The target is prefoldin subunit 6 from an unclassified Amoebophrya. The site lay along its helices, where charged and polar side chains are interspersed with hydrophobic ones.

Target sequence: MVASSGNARGGGPVSQPSPEVTALATEFRELQKQLQTNYDSRMKLLTQQEENQTVAKEFAILEQDGVVYKLIGPVLVRQNLEDAKGNVDKRLNYIKEELDRADKVIVELEKDLEGKKVKLTDLMSAGGAAAPATQPAK

Starting antibody Fv: VH: QVQLVQSGAEVKKPGSSVKVSCKASGYSLRFNYINWVRQAPGQGLEWMGRILPSVGTTDYNGKFKGRVTITADKSTSTAYMELSSLRSEDTAVYYCARESIPDEPFDYWGQGTLVTVSS VL: DIVMTQTPLSLPVTPGEPASISCRSSKSLDIVDEDPDLYWYLQKPGQSPQLLIYQVSKRASGVPDRFSGSGSGTDFTLKISRVEAEDVGVYYCAQSFGIPVTFGGGTKVEIK

Here is the predicted structure of the unmutated complex.
């Protein structure tokens, strides 16, 4: 069908979305990708937090004669215990700060997504024709 | 194609302030850290601070805390670095740079802005 | 602040030969769960810096495999297996284990 009358001549399967709807749907999908990336990063940080907390507990019960190794590739390398304790503590503080920041970014992304979802829904209702099923989820 | 385009070179007197801009295009400024790094003539790189524009959170190099203010305007996709109480040793090229998010192994740097402080 | 010390300061090379740059941190950068945030940048003459290596050994997109990074603790190395003319410039290591982010003093690689 030519652009000016897409459905009129052959019972086309779907109405064509307006340029405004198409642009908004693209923005929505990009924000969804960013939100997923931030959720994945947050989950990684939580896992790292648990791992470092476990190591911190193990260091807290070590006697001063305790020996610490780190696996680097296939090789165990002996570690200075006080440096290892210090680095674990510093890492835990970093992870806490990054979790707080990730939570704030996720809140802002969710607000943006909800605003675009409402606008997209309003545009689709006003037009009386739905965008294709490829629209982003609510 | 992400671009960071910085404001032009400036010549300043000691004791004044400078505000360098960094306009992002091709990507949303709001959700990535924007860092500021400077390089004095013939010298190495020195990190000044960063901002996460969506939240407004900043981190500063303590060397510059109190003289550096980093801000962002989300509506114009522009970050700013203001350095006050300028001294001759602040003569440098100032870069903005977008940090990659985790697992994206690339970075984007602005072209640099020469700030010359001369009496 | 974590001090990053690079050696050598200047590295004249013959094209086709290997090159090696050392970076030492004033504190261990080791962390439990992954390789530390240790970076290598190249600043070619008249250009902004560009990322070569992140997390000690991972090459950034588009970086040739003649560049490799290694190390742990306080000692890190960038190797160029066969130096090419386009590799000239100043190389910087950097860490973001702590705030502030700090850079090494730089290593100037040039053709002799």

Nothing here was measured, and every structure and outcome is a computed prediction. Numbering is sequential along each chain. Binder residues are marked VH or VL, and unmarked residues belong to the target. Each variant was compared with the parent sequence, meaning the best design up to that point.

## Variant 1

VH Y33S + VL G98R was predicted to bind far worse. VH Y33 had hydrogen-bonded to R101, while VL G98 had no steady contact. Serine may have been too short, or arginine unwelcome near the target's basic residues, but no reliable complex emerged to check either idea.

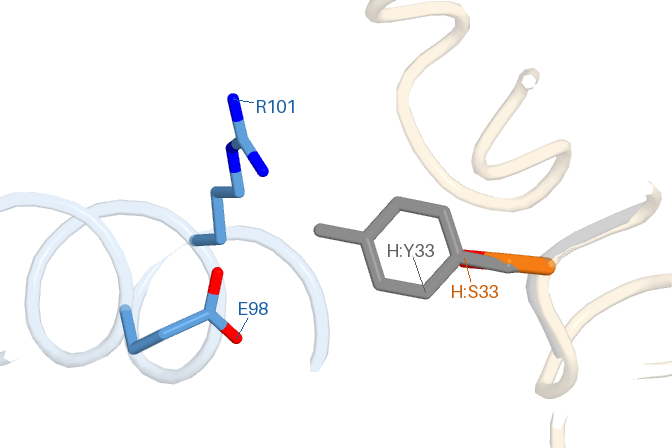
VH Y33S overlaid on the parent pose near E98 and R101, with the old side chain gray, the new one orange and target residues blue. Here and below, any dashes link polar atoms that lie close in one sampled model; a bond that most other predictions lack is treated as absent in the text.

## Variant 2

Predicted affinity fell sharply with VH Y27Q+R50T+V55P + VL D30N, and the binder could not be placed with confidence. VH V55 had rested against K104 and V105, and VH R50 near R101; the other two made little or no contact. Proline might have distorted CDR-H2, though its effect was not isolated.

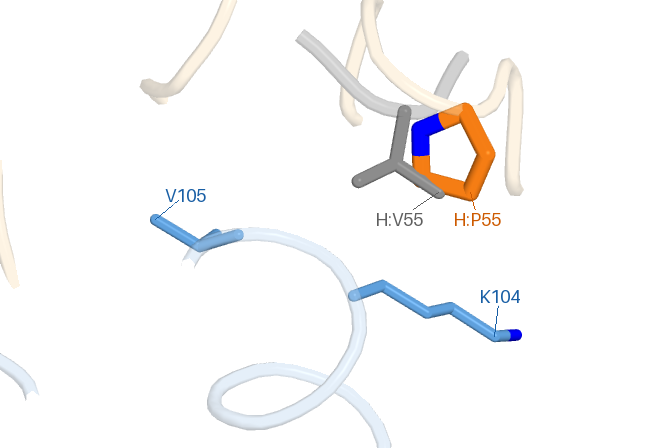
VH V55P beside K104 and V105.

## Variant 3

VH F31V + VL E34Q left predicted affinity about unchanged. Phenylalanine had covered L31, V105 and L109, whereas valine met Q34 and L109. VL Q34 kept the hydrogen bond to Q48 without the salt bridges to K44 and R91, suggesting those bridges were dispensable here.

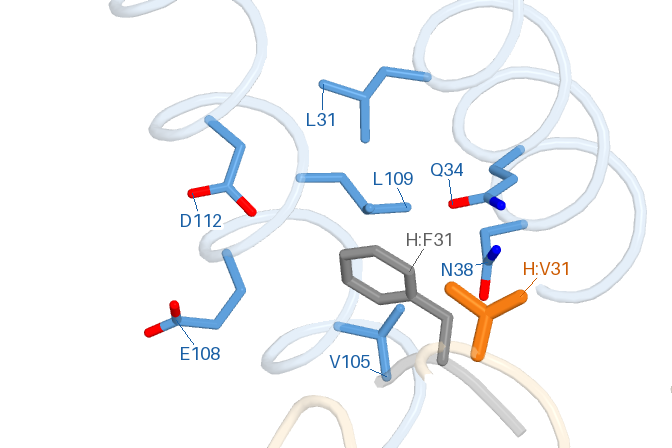
VH F31V near L31, Q34, V105 and L109.

## Variant 4

VH R30F + VL L29S+I31Y+F97Y was a much poorer predicted binder. It removed the charge pairing VH R30 with D112 and enlarged two packed side chains, VL I31 against R91 and VL F97 against N87 and K90. Without a dependable pose, the cause remained open.

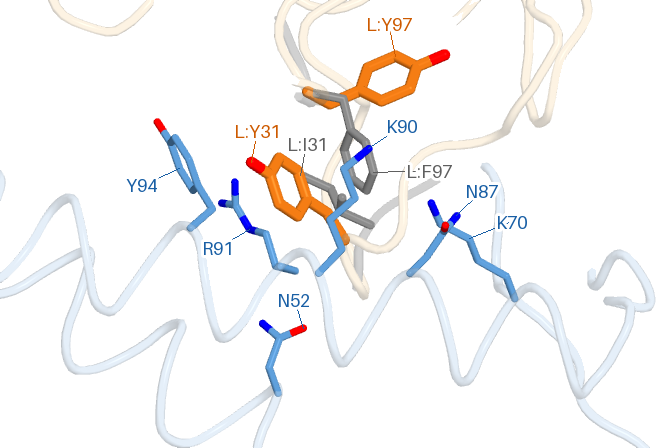
VL I31Y+F97Y overlaid on the parent pose near N87, K90 and R91.

## Variant 5

With VH L52E + VL V32T+E34N+G98D, predicted affinity fell steeply, and no convincing complex formed. VH L52 had touched V105, and VL V32 had touched N52 and V55, so added polarity may have spoiled their packing. The charge that paired VL E34 with K44 and R91 also went.

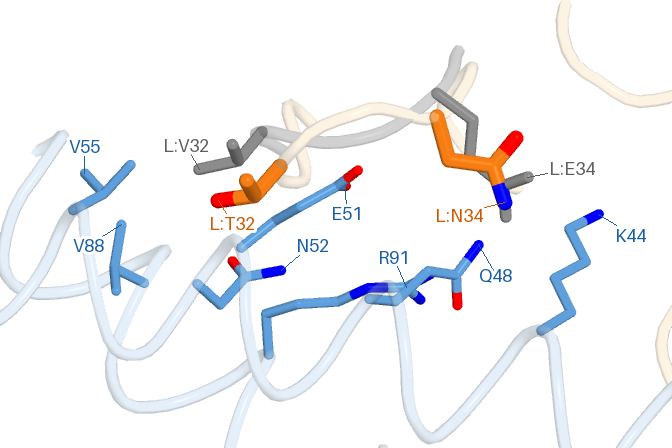
VL V32T+E34N overlaid on the parent pose near K44, N52, V55 and R91.

## Variant 6

VH Y27V + VL V32L was predicted to bind about as well as the parent sequence. Leucine added E51 to its contacts with N52 and V55, but neighboring VL D33 lost interactions with Q48, N52 and R91, perhaps offsetting this. VH position 27 had no steady contact either way.

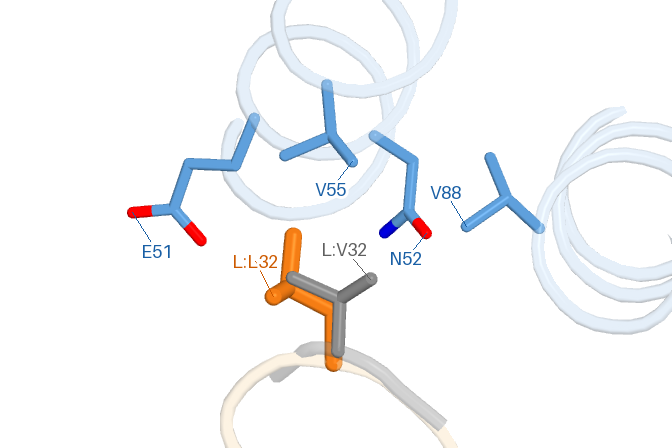
VL V32L beside E51, N52 and V55.

## Variant 7

VH Y33R+I34V+I101G + VL D30G was a poorer predicted binder. VH R33 exchanged tyrosine's hydrogen bond to R101 for a salt bridge to E98, while sitting near the like-charged R101. The binder shifted, and VL V32 left N52 and V55. The two glycines, both at marginal contacts, may have loosened their loops.

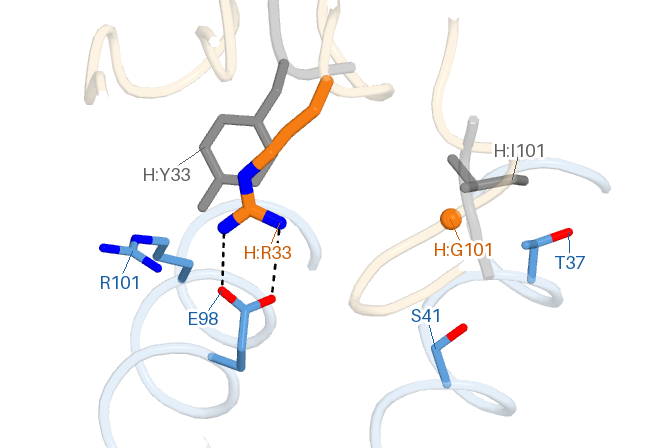
VH Y33R+I101G with T37, S41, E98 and R101.

## Variant 8

Predicted affinity held roughly level with VH F31V+T57S. Valine kept V105 and L109 but lost L31, while VH position 57 only grazed R101 before and after. Again, a smaller hydrophobic residue seemed tolerable at VH position 31. The starting design remained the parent sequence.

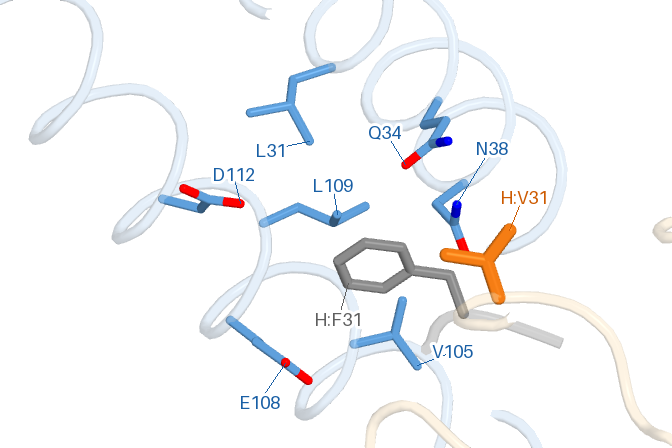
VH F31V near L31, V105 and L109.

## Variant 9

VH F31Y+Y33R was predicted to bind better and became the parent sequence. Tyrosine retained phenylalanine's contacts, added packing against Q34 and E108, and hydrogen-bonded to D112 and the E108 backbone. A ring with a polar tip suits a hydrophobic patch edged by acids. VH R33 again bridged to E98, while VH D59 lost its bridge to R101. The tyrosine is a plausible source of the gain, but neither substitution was tried alone.

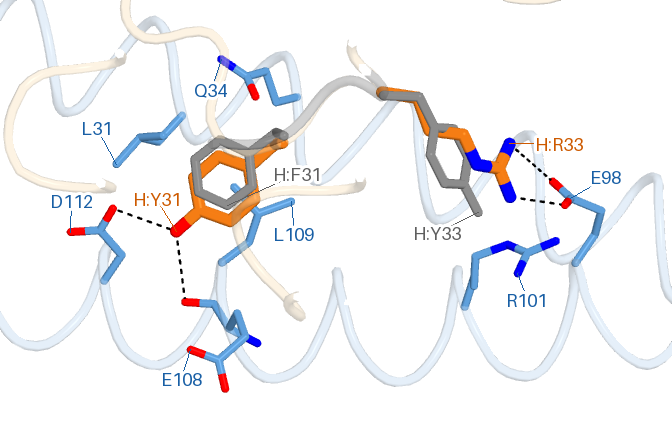
VH F31Y+Y33R with L31, E98, R101, E108 and D112.

## Variant 10

Predicted affinity rose with VH V55I+D103E, and both were carried forward. Valine had contacted only K104 in this parent, whereas isoleucine reached R101, K104 and V105. Its extra carbon may have helped, since arginine and lysine offer nonpolar stems to pack against. VH E103 preserved the aspartate's salt bridge to K44.

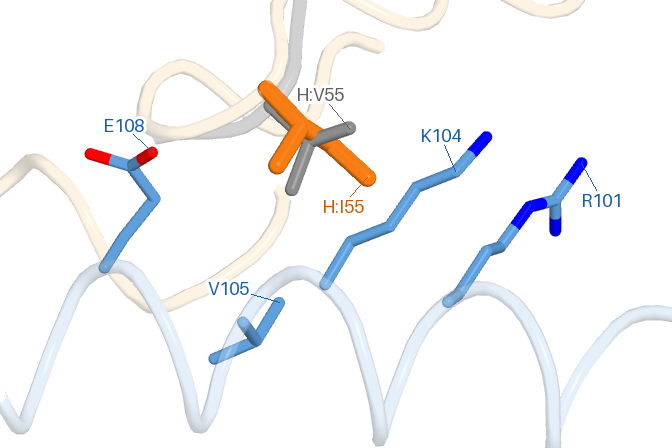
VH V55I beside R101, K104 and V105.

## Variant 11

VH Y31N+N32S+R33I+P102Y was predicted to bind far worse, with no trustworthy pose. It removed the VH Y31 ring from the hydrophobic patch, the VH R33 charge facing E98, and the proline lying against S41. Disturbing all three areas together was probably too much.

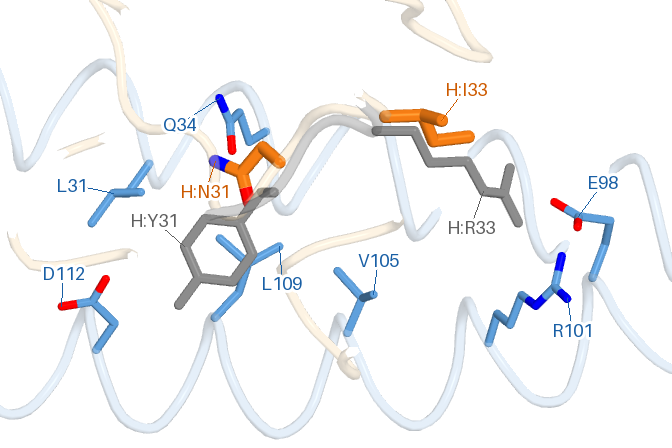
VH Y31N+R33I overlaid on the parent pose near L31, E98, L109 and D112.

## Variant 12

VH S100P+I101A + VL P36T+G98L was a better predicted binder and became the parent sequence. VH A101 packed against T37 and N38, where isoleucine had reached only T37, and VH P100 brushed both. VL L98 turned a glancing contact with K90 into packing, while VL T36 made no steady contact.

The binder also shifted. VH R50 gained a hydrogen bond to Y94 and a salt bridge to E98, while VH E103 and VL E34 lost their bridges to K44. A reshaped CDR-H3 may have allowed a better overall fit, though the credit belongs to the set.

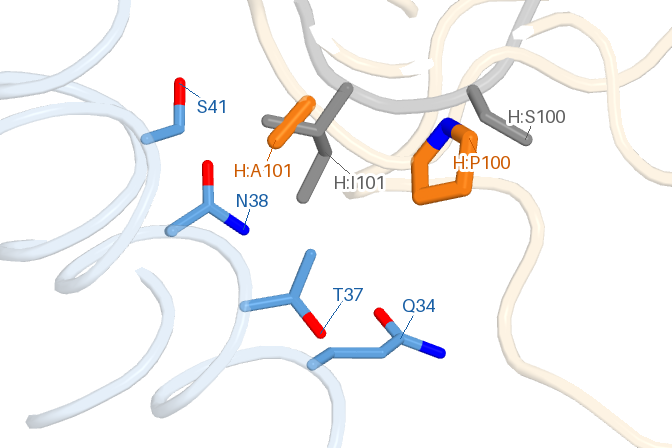
VH S100P+I101A near T37, N38 and S41.

## Variant 13

VH R33Q + VL Q55L made little difference to predicted affinity and was not kept. Glutamine only skimmed E98 and R101, so losing attraction to one may have been balanced by losing repulsion from the other. VL position 55 stayed at the fringe of K44.

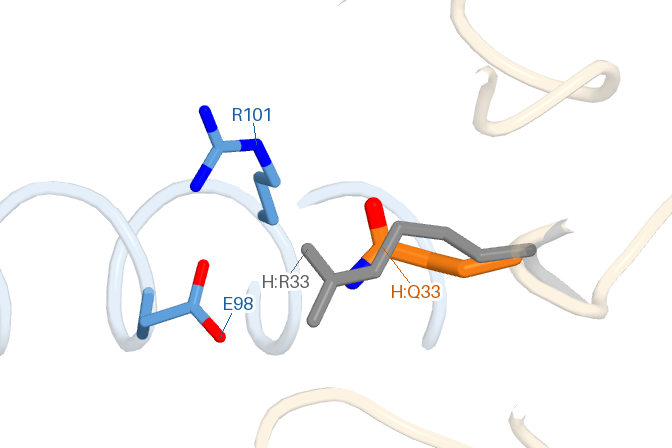
VH R33Q beside E98 and R101.

## Variant 14

Predicted affinity fell a long way with VH S28Y + VL L98D. Tyrosine packed against E30, L31 and Q34, where serine had made little contact, and aspartate added a salt bridge to K90. Those local gains do not explain the result. The accompanying shift might, since VH R50 lost its bonds to Y94 and E98, and VH Y31 its packing against D112.

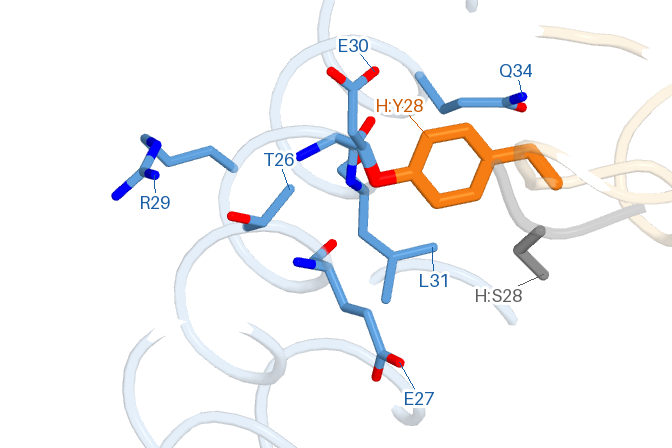
VH S28Y near E30, L31 and Q34.

## Variant 15

VH R50S+R98K was a far poorer predicted binder. Serine lost arginine's bonds to Y94 and E98, and VH Y31 stopped packing against V105 and D112. The loss of VH R50 is the likelier cause, because VH position 98 had no steady target contact, although it could have affected loop shape.

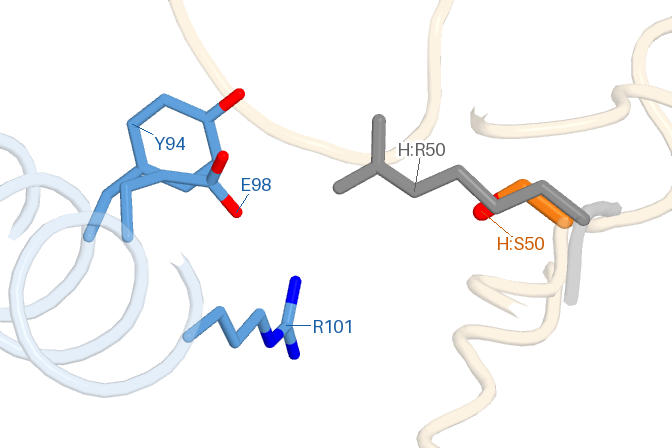
VH R50S with Y94, E98 and R101.

## The resulting design

Variant 12 was the best overall and was predicted to bind far better than the starting design. It carried VH F31Y+Y33R+V55I+S100P+I101A+D103E + VL P36T+G98L.

Final sequence: VH: QVQLVQSGAEVKKPGSSVKVSCKASGYSLRYNRINWVRQAPGQGLEWMGRILPSIGTTDYNGKFKGRVTITADKSTSTAYMELSSLRSEDTAVYYCAREPAPEEPFDYWGQGTLVTVSS VL: DIVMTQTPLSLPVTPGEPASISCRSSKSLDIVDEDTDLYWYLQKPGQSPQLLIYQVSKRASGVPDRFSGSGSGTDFTLKISRVEAEDVGVYYCAQSFLIPVTFGGGTKVEIK

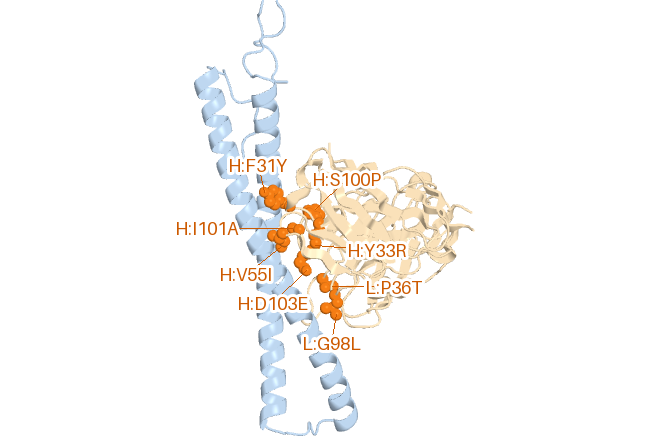
The final complex, with the target pale blue, the binder pale orange and side chains that differ from the start as orange spheres.

## What the predictions favor

The predictions favored tyrosine at VH position 31, covering L31, V105 and L109 while hydrogen-bonding to D112, with hydrophobic VH L52 and VH I55 against V105, R101 and K104. They also favored arginine at VH position 50, reaching Y94 and E98. VH position 33 appeared less demanding, accepting glutamine in place of arginine.

In CDR-H3, the preferred design placed compact VH P100 and VH A101 by T37 and N38, and acidic VH E103 and VH E104 opposite R91 and K44. Nonpolar VL I31 covered V55 and V88, while VL F97, VL L98 and VL I99 lay along R91, K90 and Y94.

Because substitutions always came in groups, the warnings are inferences. The predictions argued against shortening VH R50, making hydrophobic contacts polar, or putting a charge at VL position 98. They also disfavored added bulk at VH position 28, where new contacts came with a shift that broke central ones.